# Substitutions in a minibinder against fructoselysine 6-kinase

A tryptophan on a β-strand marked the binding site on fructoselysine 6-kinase from Deinococcaceae, a surface that also took in the C-terminal end of the target chain. Every structure and binding outcome described here was predicted by computation, and none was measured.

Target sequence: MRRLLGIGDNTADIYVSHGTMYPGGNAVNVAVLSARLGHAASYVGCVGDDAAGNMILQALRLEGVDLSRCRQVAGTTSWSRIEHRERDRFFVGSSAGVQGQWTLTEDDLSFAAEHRIVHTSIYSDLDAELPRLRQAAATLSYDFSSEWTEAHLERVASFVDVAFLSCDLPEAGCLELAADVARRGTPLVVVTRGAAGSLALHGEAVYRHGTEPANVVDTLGAGDALIAGFLNAWAEHADVAAALAAGARYAAQNCSTFGAFGHGVPLEVLRV

Starting binder, 77 residues: SQREEDRKNLEFAQEFAQIVIREQERLIAEGKDVEEAAARKKRVQELIEKVEKAFEDGDSAAFEAAFDEFMDAMLRN

On binder helix 1, F12, F16 and I19 covered a nonpolar patch formed by target I14, V16, L267 and L270, while K8 and N9 hydrogen-bonded to target R81. Helix 2 met target R271 and V272, and helix 3 set F67, M71 and L75 against target W79. Each trial modified the working design, the best up to that point, and was compared with it. Residues belong to the binder unless assigned to the target.

## K8L

K8L left predicted binding essentially unchanged and was not kept. The hydrogen bond to target R81 came from the binder backbone, so leucine made it just as lysine had.

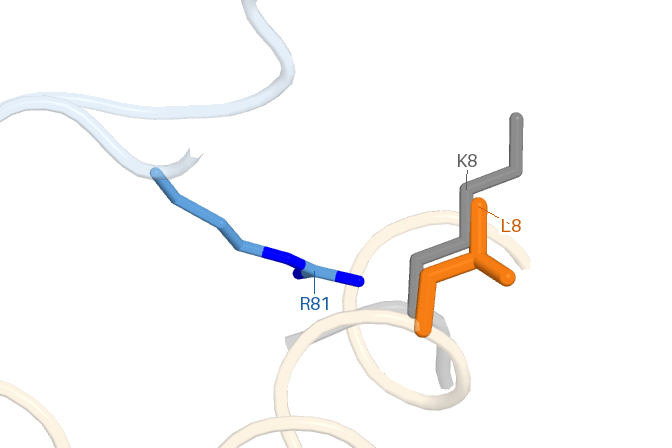
K8L beside target R81, with the old side chain in gray, the new one in orange and the target in blue. Only one of the repeated predictions is pictured each time, with dashes for its possible hydrogen bonds; some don't hold up in repeat predictions, and the text doesn't count them.

## K8G

K8G was predicted to improve binding and entered the working design. The backbone hydrogen bond to target R81 persisted with lysine, leucine and glycine alike, so the contacts did not explain glycine's advantage.

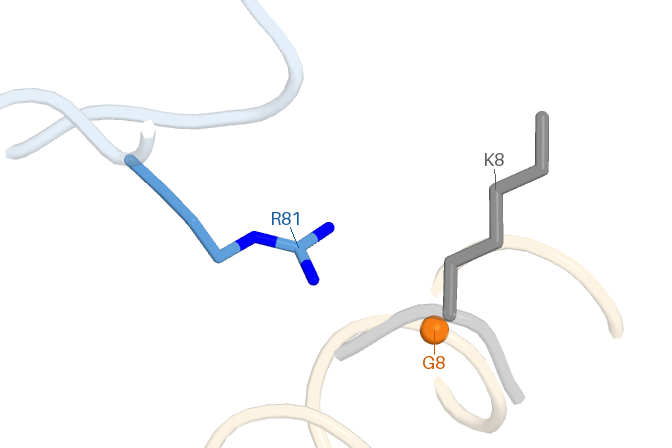
K8G beside target R81.

## I19M

I19M gave a poorer predicted binder and was dropped. Methionine retained isoleucine's contacts with target V16, L267 and E268 and also reached target G19. The branched, less flexible isoleucine may have fitted this patch more snugly.

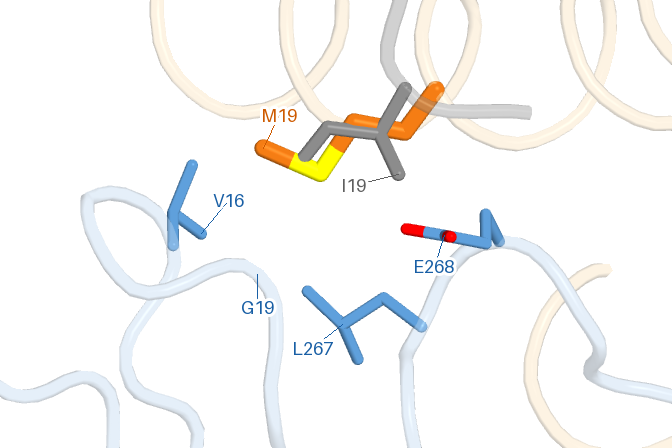
I19M with target V16, G19, L267 and E268.

## R43M

The predicted effect of R43M was negative, so arginine stayed. From helix 2, it had hydrogen-bonded to the backbone of target V272. Methionine merely rested against that residue, probably too little to replace the polar interaction.

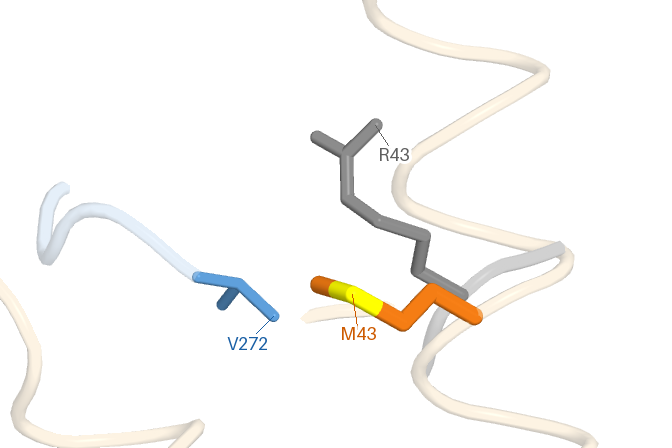
R43M beside target V272.

## A73G/L75Q

A73G/L75Q underperformed badly in silico and was discarded. The binder could no longer be placed reliably on the target. L75 had lain against target I14 and W79, with a main-chain hydrogen bond to target A51, whereas A73 only grazed target V272. Glutamine may have spoiled the nonpolar packing, or glycine may have loosened helix 3.

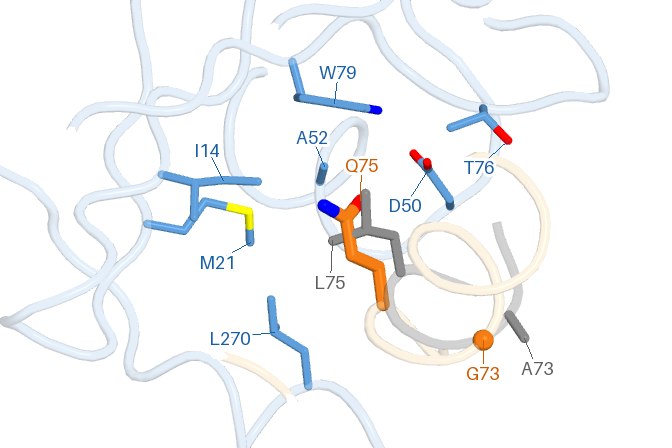
A73G/L75Q with nearby target residues, including I14, M21, D50 and W79.

## F16D/V20E

F16D/V20E was predicted to impair binding severely and was rejected. The bound arrangement again became uncertain. F16 had covered target L267 and L270, and V20 had lightly touched target L267, E268 and V272. Carboxylates probably suited neither the leucines nor the nearby glutamate, although the substitutions were not tested separately.

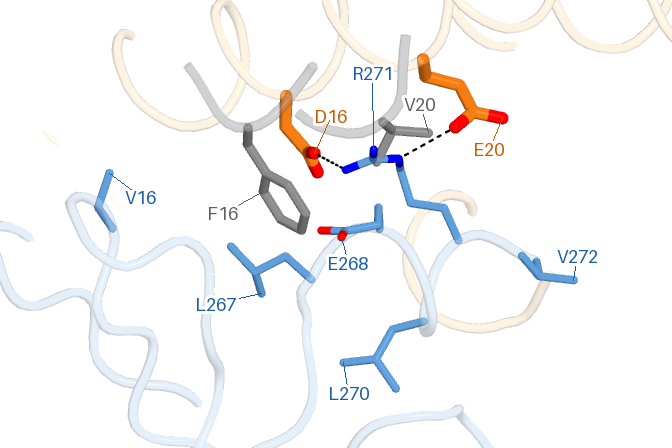
F16D/V20E with target V16, L267, E268, L270, R271 and V272.

## E23K

E23K outperformed the working design in silico and replaced it. Lysine kept the contact with target E268 while removing a close pairing of negative charges, and binder R26 gained a salt bridge to the same glutamate. Better charge complementarity was the likely cause.

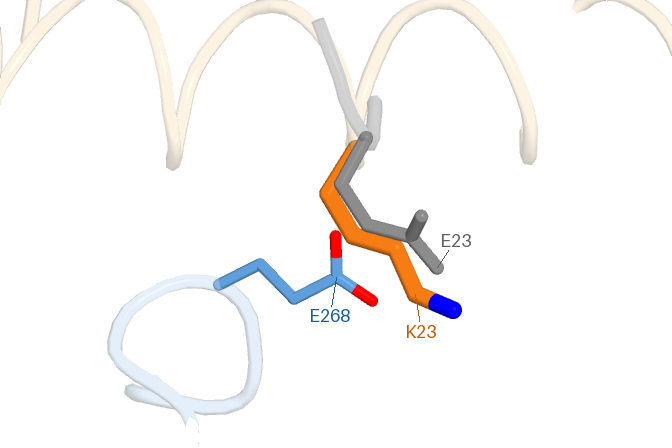
E23K beside target E268.

## F16W

F16W produced a much poorer predicted binder and was not retained. Tryptophan stayed against target L267 but exchanged target L270 for target I14. Although L75 gained contacts with target M21 and D50, the larger ring apparently fitted less well than phenylalanine.

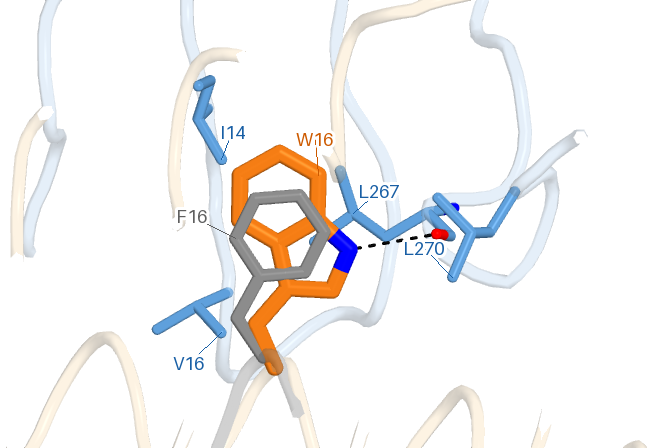
F16W with target I14, V16, L267 and L270.

## D72E

D72E had a positive predicted effect and was carried forward. This helix 3 residue gave up its hydrogen bond to target T76 and now only brushed it. Elsewhere, L75 gained contact with target M21 and N77 hydrogen-bonded to target N54, suggesting that the binder's C-terminal end had settled more favorably.

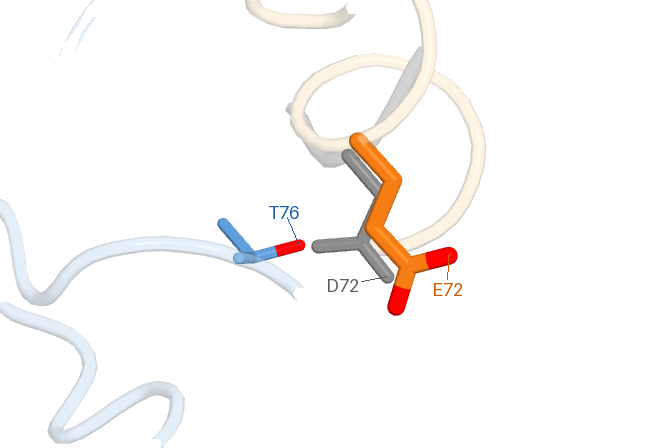
D72E beside target T76.

## F16W in the D72E background

Tried again with E72 in place, F16W was predicted to impair binding greatly and was dropped. The ring once more traded target L270 for target I14, and R40 lost its packing against target V272. The repeat supported a poor local fit for tryptophan.

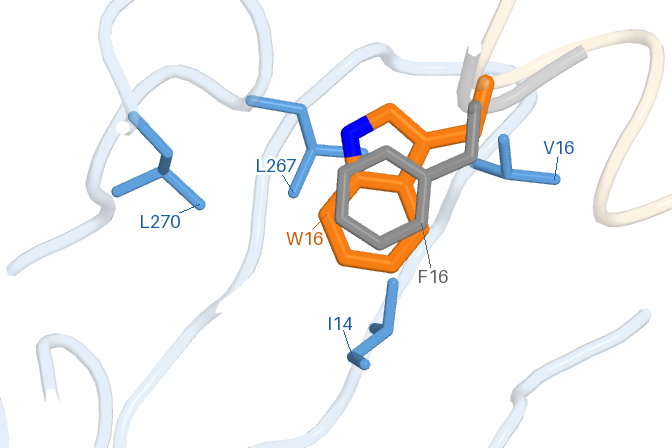
F16W with target I14, V16, L267 and L270.

## R40P

R40P underperformed in silico and was set aside. Despite sharing the charge of target R271, arginine had hydrogen-bonded to its backbone and lain along it and target V272. Proline scarcely reached that valine and may also have distorted helix 2. The contacts of L75 with target M21 and N77 with target N54 disappeared too.

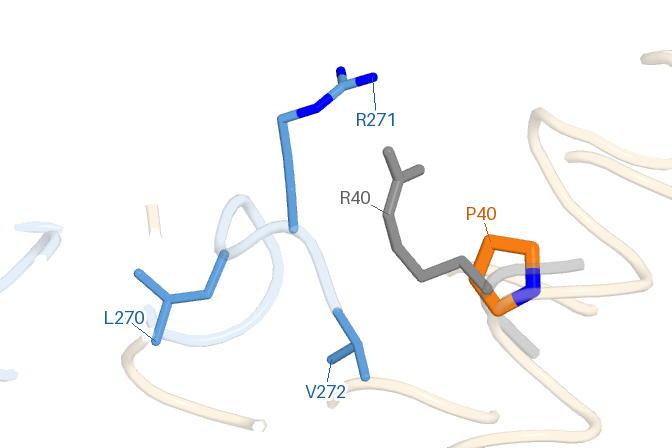
R40P with target L270, R271 and V272.

## V20N/R76H

The predicted effect of V20N/R76H was strongly negative, and neither substitution was kept. N20 gained a hydrogen bond to the backbone of target L270, but R40 no longer packed against target V272. Loop position 76 made only glancing contacts before and after. Burying an amide beside nonpolar residues may have been costly, though histidine's contribution could not be excluded.

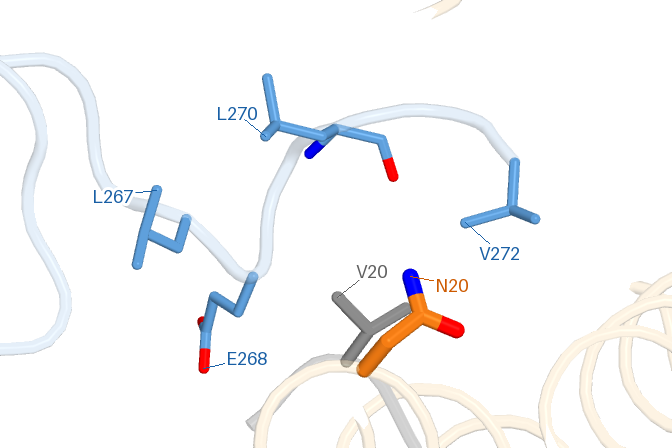
V20N with target L267, E268, L270 and V272.

## E15W/F16L

E15W/F16L was a far poorer predicted binder and was discarded. W15 kept the contact with target V16 and extended to target G19 and L267. L16 held target L267 but lost target L270, which L75 picked up, and the contacts with target M21 and N54 vanished. Added bulk at position 15, loss of the ring at position 16, or both could have been responsible.

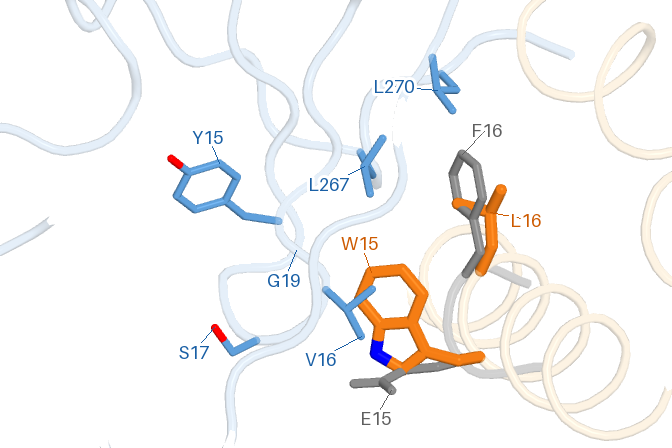
E15W/F16L with target Y15, V16, S17, G19, L267 and L270.

## I19Q

I19Q was predicted to impair binding sharply, so isoleucine remained. Glutamine only skimmed target V16, L267 and E268, where isoleucine had packed, and R40 lost its hold on target V272. Together with I19M, this suggested that the position needed both nonpolar character and a compact shape.

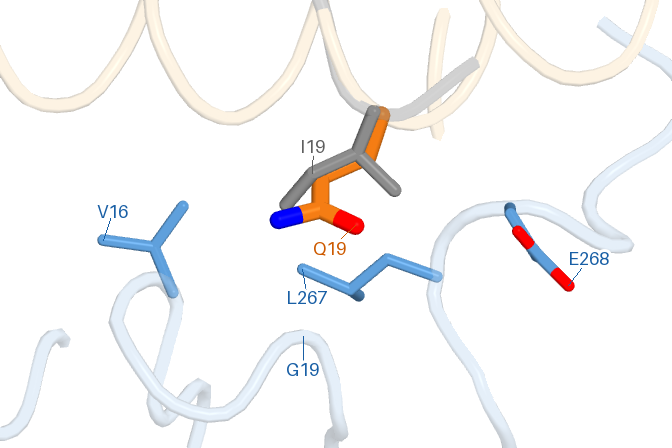
I19Q with target V16, G19, L267 and E268.

## N9Q/M71L

N9Q/M71L underperformed by a wide margin in silico and was rejected. The longer amide at position 9 lost the hydrogen bond to target R81, and R40's packing against target V272 lapsed. Leucine, like methionine, lay against target W79. The lost bond was a plausible cause, but an altered fit on the tryptophan remained possible.

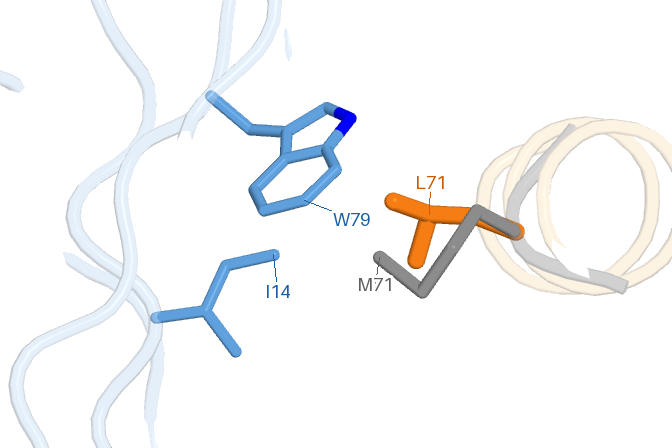
M71L with target I14 and W79.

## V20A/Q24N

V20A/Q24N was a better predicted binder and became the working design. A20 settled against target V272, which valine had only grazed. Position 24 went from a faint contact with target E268 to a hydrogen bond with the backbone of target V272. New hydrogen bonds also linked K23 to the backbone of target L270 and V272, and N77 to that of target D50. The shorter side chains may together have let the target's tail approach helix 1.

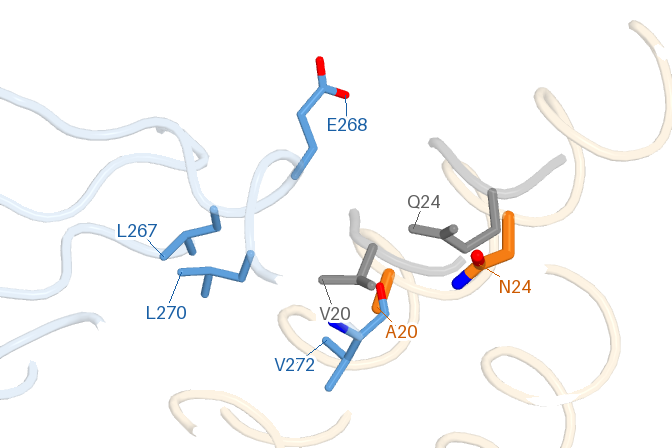
V20A/Q24N with target L267, E268, L270 and V272.

## E15K/R40F

E15K/R40F had a large negative predicted effect and was not adopted. K15 still contacted target V16, while position 40 shifted from target V272 to target R271. Although L75 regained target W79, A20 lost its packing against target V272 and K23 lost its hydrogen bonds to the tail. A disturbed tail was a plausible explanation, but neither substitution was isolated.

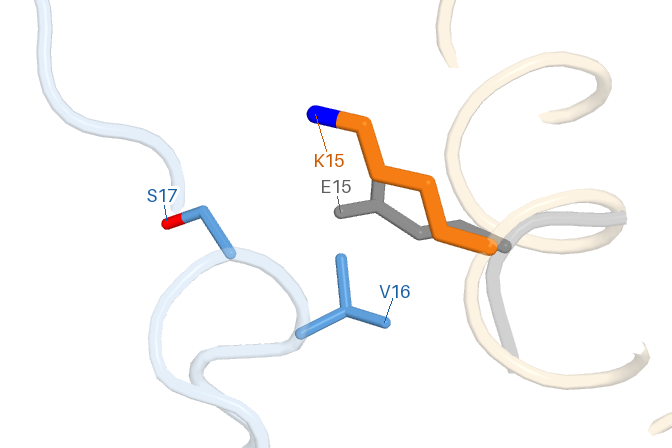
E15K with target V16 and S17.

## The K8G/V20A/E23K/Q24N/D72E design

The best design overall carried K8G/V20A/E23K/Q24N/D72E. It was a far better predicted binder than the starting design, and its interface was modelled with confidence.

Final sequence: SQREEDRGNLEFAQEFAQIAIRKNERLIAEGKDVEEAAARKKRVQELIEKVEKAFEDGDSAAFEAAFDEFMEAMLRN

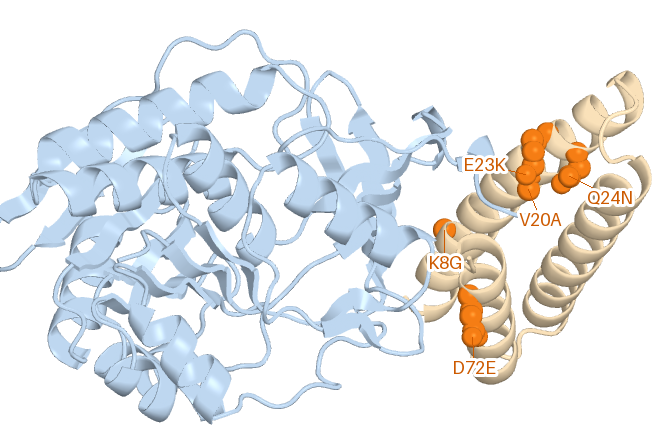
The final complex, with the target in pale blue, the binder in pale orange and side chains that differ from the start as orange spheres.

The predictions favored a closely fitted nonpolar center on helix 1, with phenylalanine at position 16 and isoleucine at position 19 facing the patch around target V16, L267 and L270. F12 extended this surface to target I14, and F67 and M71 covered target W79, although none of these was varied alone. L75 ended up against target M21 and D50, with a main-chain hydrogen bond to target A51.

Around that center, the predictions favored positive charge near target E268, supplied by K23 and R26, and hydrogen-bond donors such as K23 and N24 for the backbone of the target's tail, alongside a small A20. They also preferred arginine at positions 40 and 43, glycine at position 8, with N9 retained beside target R81, and glutamate over aspartate at position 72.

The changes to avoid, by these predictions, were tryptophan at position 16, flexible or polar replacements at position 19, proline at position 40 and methionine at position 43. Polar residues at positions 16, 20 and 75 also appeared unfavorable, though only on the evidence of paired substitutions.